How does a protein get a grip on a surface made mostly of loops? This site, on a bacterial MaoC-like domain-containing protein, mixed proline and aromatic rings with positive charges and exposed backbone. Rings invite nonpolar contact, while backbone needs hydrogen-bond partners to replace any water it loses, and our nanobody met both within a small space. All the structures and binding effects here were computed rather than measured, and they may be mistaken.

The target sequence was: MTQEDIRPECDRVGYSYKTRGRTISEADIIFHAGQTGDLFPAHLDAEAASKTPYGQRIAHGTLTLSIAMGLKFDTDLSKGLRISYGYDRVRYRKPVFIGDTISVDVEVTSCQMDPKREGVRRIVETMNVVNQRGETVMSADHVLIRWV

The nanobody began as: QVQLVESGGGLVQAGGSLRLSCAVSGRTSDIHAVGWFRQAPGKEREFVAGISAFNDKTYVADSAKGRFTISRDNAKNSVYLQMDSLKPEDTALYYCAAVEGMPLTLEIPEGEVDYWGQGTQVTVSS

Residues are numbered sequentially along each chain, without an antibody numbering scheme. Each round mutated the best design so far, which I will call the incumbent.

Round one paired F54I with L106I. The binder's F54, in CDR2, rested against target Y54 and P95, and its L106, in CDR3, against target P53. The modelled interaction got far weaker, and no reliable pose emerged. Branching close to the backbone may have suited those rings poorly, though either mutation could have been responsible.

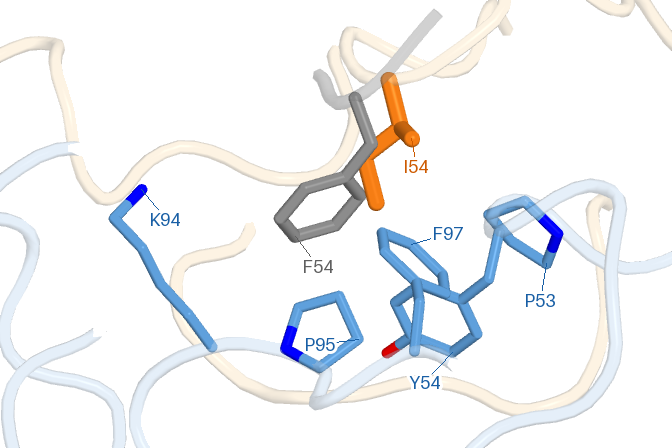
Binder F54I is shown near target Y54 and P95, with the old side chain gray, the new one orange and target residues blue. Here and below, any dashes link polar atoms that lie close in one sampled model; the text goes by what most predictions agree on, which may be fewer bonds.

Round two made G101V and L104N in CDR3, where G101 had grazed target Y54 and L104 had leaned on target F40. The pair came out far behind in the prediction, with no dependable placement. A polar amide is a poor substitute for leucine beside a phenyl ring, but crowding by valine was also plausible.

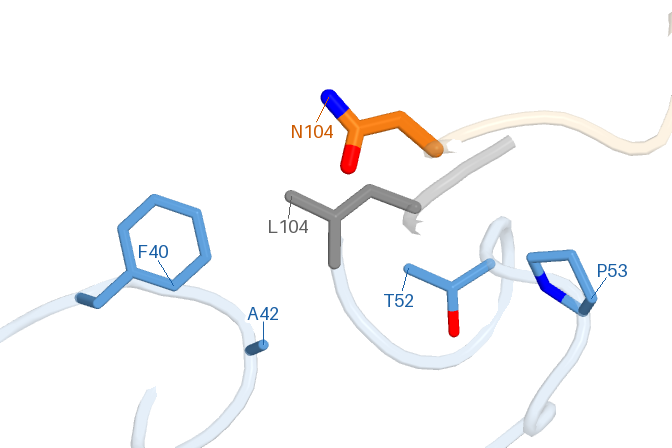
Binder L104N is shown with target F40, A42, T52 and P53.

In round three came S52D. This CDR2 serine touched target P53 and hydrogen-bonded to its backbone. The mutation was predicted to be very harmful, and the binding geometry became uncertain. Aspartate normally cannot donate a side-chain hydrogen bond, so it may have left a negative charge facing a carbonyl oxygen.

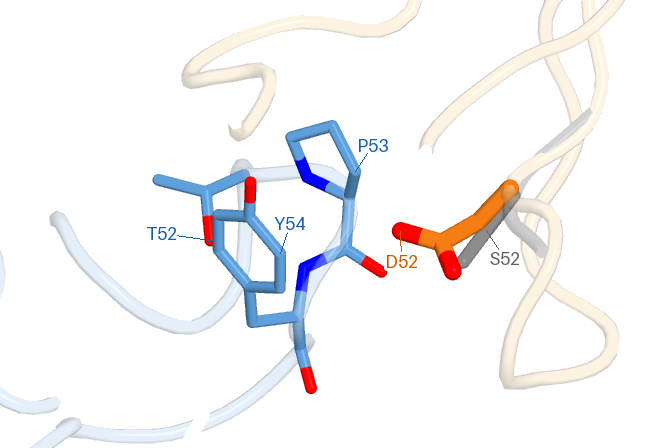
Binder S52D is laid onto the earlier design's pose beside target T52, P53 and Y54.

Round four combined D30G and L106N. The binder's D30, in CDR1, formed a salt bridge with target R93, while its L106 covered target P53. The modelled interface deteriorated sharply, leaving no contacts I could trust. Losing the charge pair, the nonpolar cover or both might explain it.

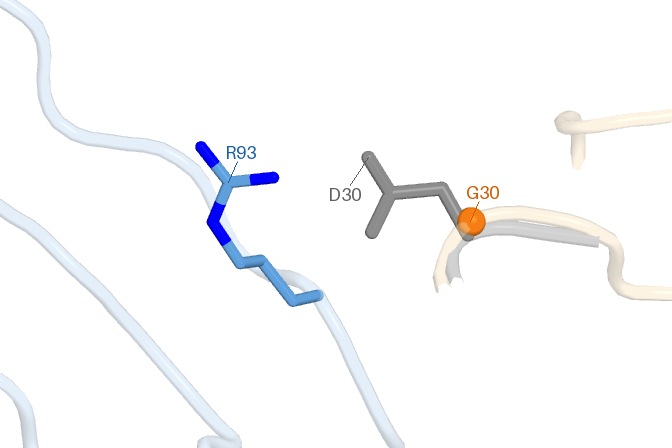
Binder D30G is laid onto the earlier design's pose near target R93.

Round five tried S52T, at the serine bonded to the backbone of target P53. This was expected to hurt badly, and the nanobody found no convincing position. Threonine retains a hydroxyl, so I suspect there was little room for its extra methyl group.

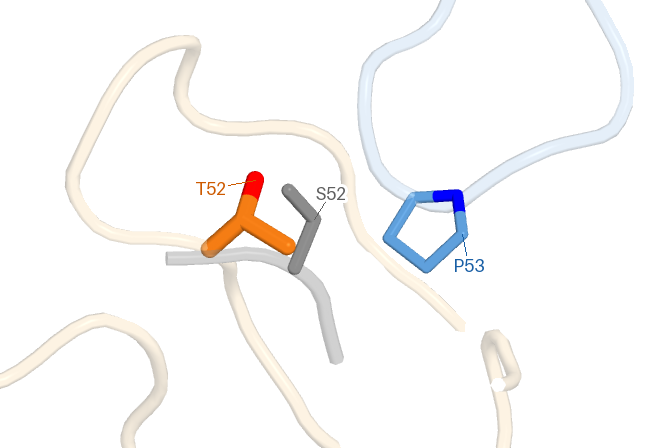
Binder S52T is shown beside target P53.

Round six replaced the same partner of target P53 through S52P. It fell far behind in the prediction, again without a credible pose. Proline removes the hydroxyl and constrains the backbone. Together, the substitutions here suggested a need for both serine's small size and its hydrogen bond.

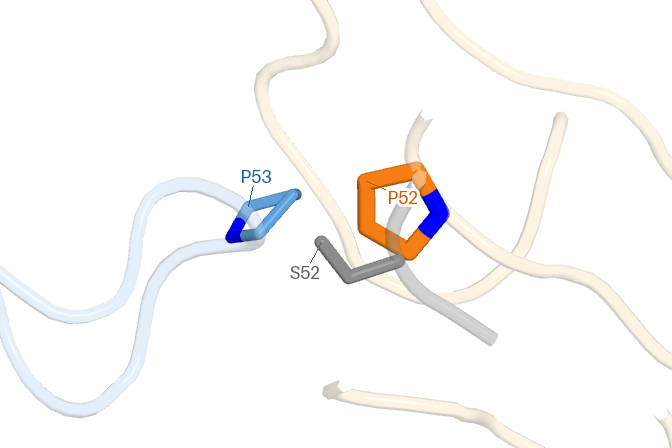
Binder S52P appears next to target P53.

Round seven brought N55I and L104Y. The binder's N55, in CDR2, hydrogen-bonded to the backbone of target P53 and Y54, and its L104 lay against target F40. The modelled interaction became much weaker, and the new contacts could not be assigned. Lost hydrogen bonds and an oversized ring were both candidate causes.

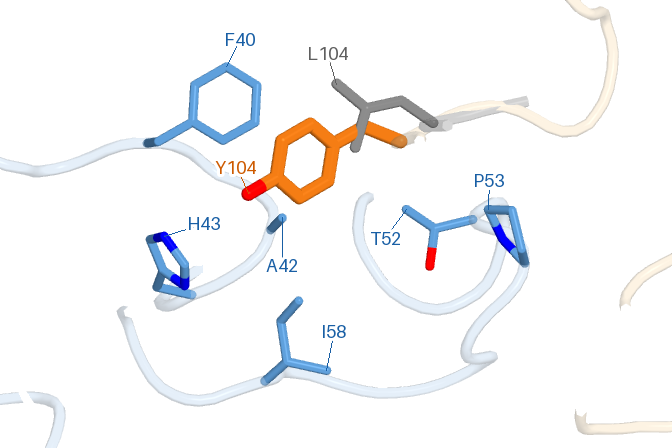
Binder L104Y is shown among target residues including F40, A42 and H43.

Round eight took N55I alone, removing the amide that bonded to the backbone of target P53 and Y54. It was predicted to be harmful, though less so than the pair. Isoleucine settled against target P53, while binder K57 left target S50 and G55 for K51. Nonpolar contact apparently could not repay the lost bonds, and L104Y had probably added damage in the previous round.

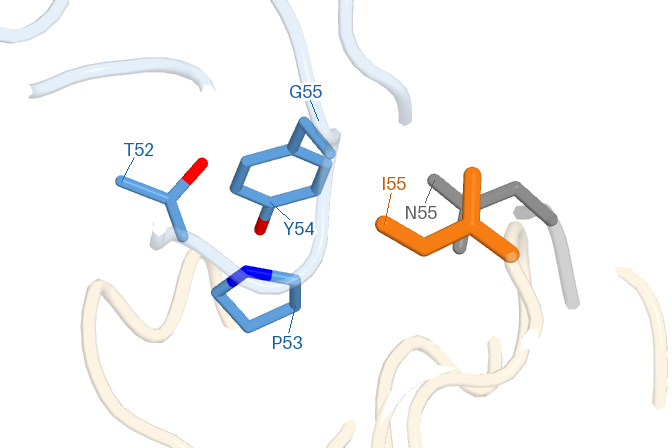
Binder N55I is shown with target T52, P53, Y54 and G55.

Round nine joined F54Y to N55S, changing the ring that met target Y54 and P95 and the amide that held the target backbone. The modelled interface deteriorated. The new tyrosine kept the ring's contacts, but serine bonded only to target P53. In CDR1, D30 lost its salt bridge, H32 lost a hydrogen bond to target Y54, and R27 no longer sat near the like charge of target R93. Serine may have been too short, although this round could not separate the mutations.

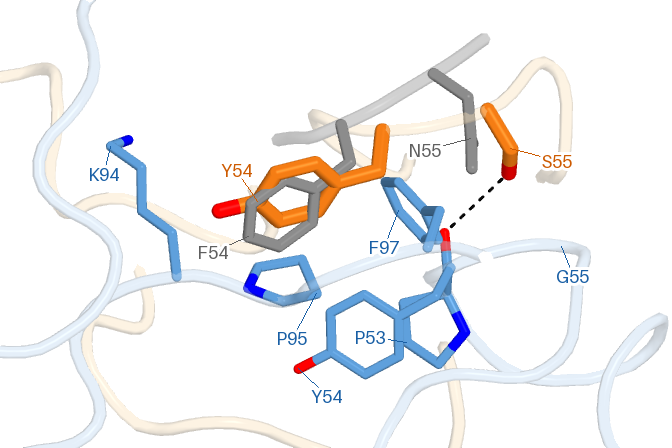
Binder F54Y and N55S are shown near target P53, Y54, G55 and P95.

Round ten introduced G101W where glycine had only brushed target Y54. The prediction put it far behind, with no clear docking arrangement. Like the earlier variant carrying valine, it hinted that this position needed glycine's compactness or backbone freedom.

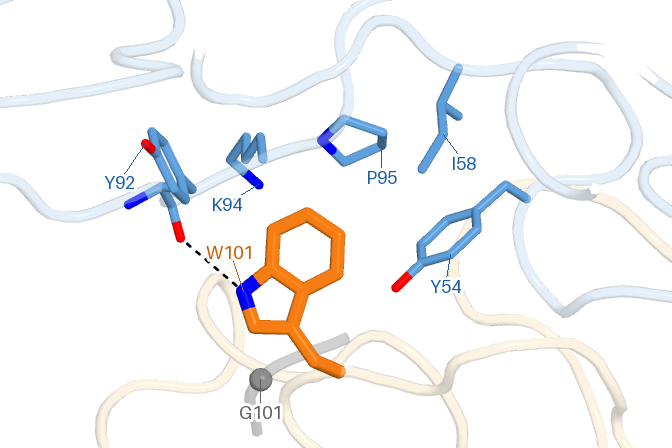
Binder G101W appears with target Y54, I58, Y92, K94 and P95.

Round eleven was L104V, at the leucine touching target F40. It was expected to hurt severely, and no trustworthy complex resulted. Valine is nonpolar but shorter, so reach and shape probably mattered, a reading consistent with the asparagine and tyrosine variants.

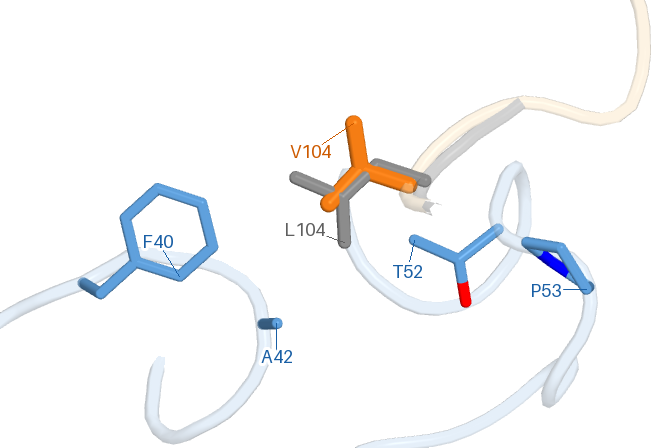
Binder L104V is shown near target F40, A42, T52 and P53.

Round twelve combined K57N in CDR2 with P103L in CDR3. The lysine had bonded to the backbone of target S50 and touched target G55, and the proline had rested on target P53. The modelled interaction got stronger, and both mutations entered the new incumbent. Binder N57 bonded to the backbone of target S50 and T52, binder L103 made a backbone hydrogen bond to target Y54, and binder R27 was no longer close to target R93. Asparagine may have fitted the target loop better, and leucine has the backbone NH that proline lacks, but neither could be credited alone.

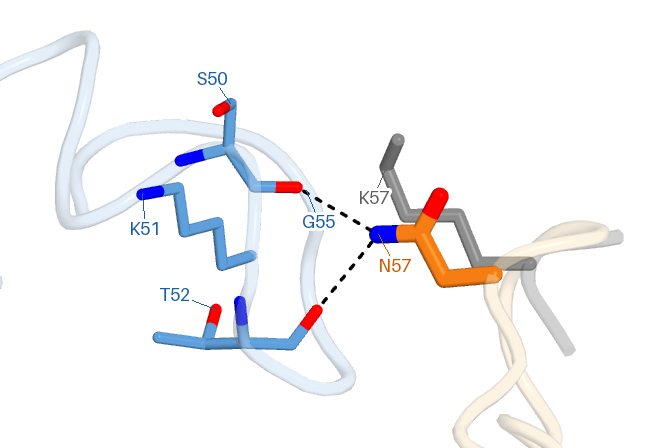
Binder K57N is shown with target S50, K51, T52 and G55.

Round thirteen added G101A and L106R to that incumbent, at the glycine skimming target Y54 and the leucine against target P53. They were predicted to be very harmful, and the pose was unresolved. Even a methyl might have crowded the loop, or arginine might have been unwelcome near target P53 and the positive K51.

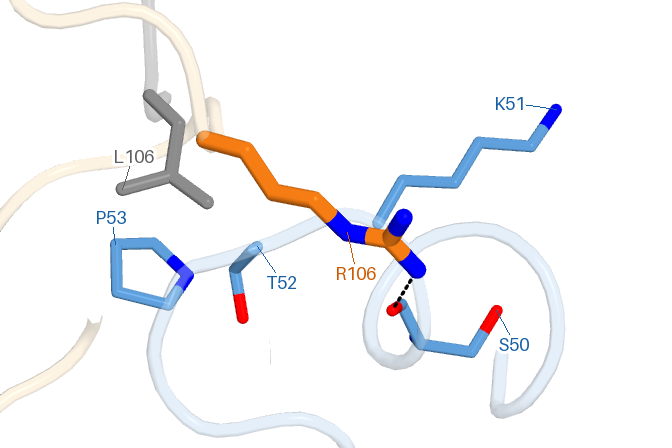
Binder L106R appears beside target S50, K51, T52 and P53.

Round fourteen made N55D, at the asparagine bonded to the backbone of target P53 and Y54. The modelled interface deteriorated greatly. Aspartate made only glancing contact with target P53, Y54 and G55. It has nearly asparagine's shape but carries a charge in place of the donor group, so, as with isoleucine and serine, the likely problem was an incomplete set of hydrogen bonds, perhaps worsened here by repulsion from carbonyl oxygens.

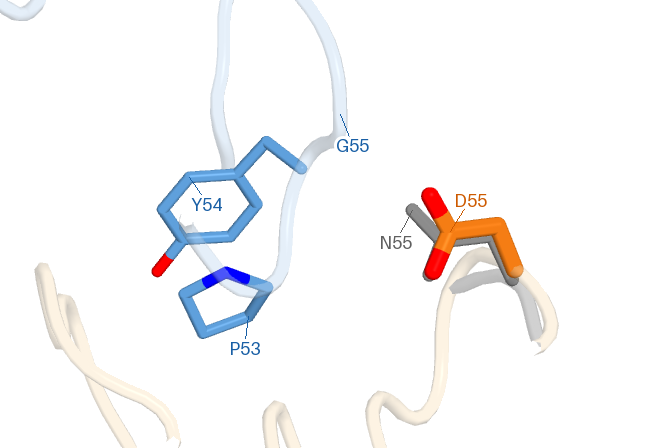
Binder N55D is shown next to target P53, Y54 and G55.

Round fifteen tested F54Y alone, at the ring lying on target Y54 and P95. It came out ahead in the prediction and was carried forward. The binder's tyrosine kept the same partners, so the contacts did not explain the gain. The result cast suspicion on N55S in round nine, although the incumbent had changed since then.

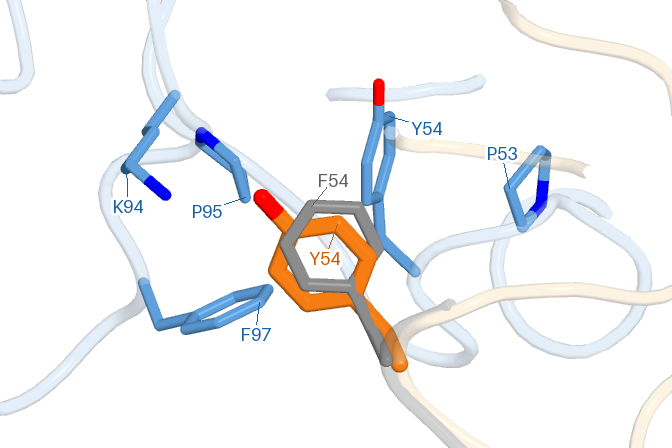
Binder F54Y is shown with target P53, Y54, K94, P95 and F97.

Round sixteen made S29G in CDR1, where serine formed a backbone hydrogen bond with target K94. It was predicted to be harmless but offered no clear gain, so the incumbent stayed. Glycine kept the bond, which presumably needed no side chain, while binder M102 lost contact with target Y92.

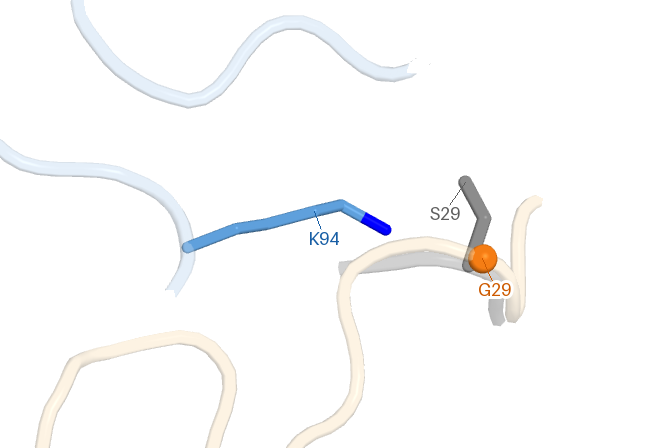
Binder S29G appears beside target K94.

The best design overall thus carried F54Y, K57N and P103L. It came out far ahead of the start in the prediction, with moderate confidence in its modelled interface.

Its sequence was: QVQLVESGGGLVQAGGSLRLSCAVSGRTSDIHAVGWFRQAPGKEREFVAGISAYNDNTYVADSAKGRFTISRDNAKNSVYLQMDSLKPEDTALYYCAAVEGMLLTLEIPEGEVDYWGQGTQVTVSS

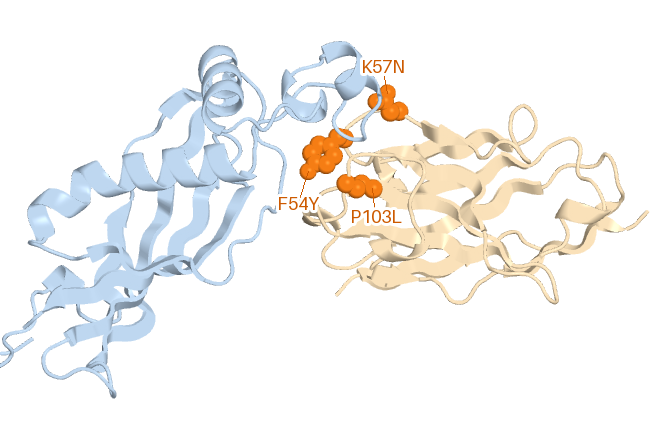
The whole final complex is shown with the target pale blue, the binder pale orange and the side chains that differ from the start as orange spheres.

So what did this target want? The predictions favored neutral hydrogen-bond donors along the target backbone from S50 to Y54: a small serine at binder position 52, asparagine at 55, and asparagine at 57, the last tested only together with leucine at 103. Around them, they favored well-fitted cover for the target's rings, with binder Y54 on target Y54 and P95, binder L104 on target F40 and A42, and binder L103 and L106 on target P53. Binder H32 and M102 also held target Y54 and the loop around target R93, though neither was mutated. The starting salt bridge was absent from the final model, so it did not appear essential.

The predictions argued for keeping glycine at binder position 101, and against negative charge at 52 or 55, extra bulk at 52, and a shorter side chain at 104. Less certainly, since these changes came only in pairs, they also argued against giving up the aromatic ring at binder position 54 or the leucine at 106.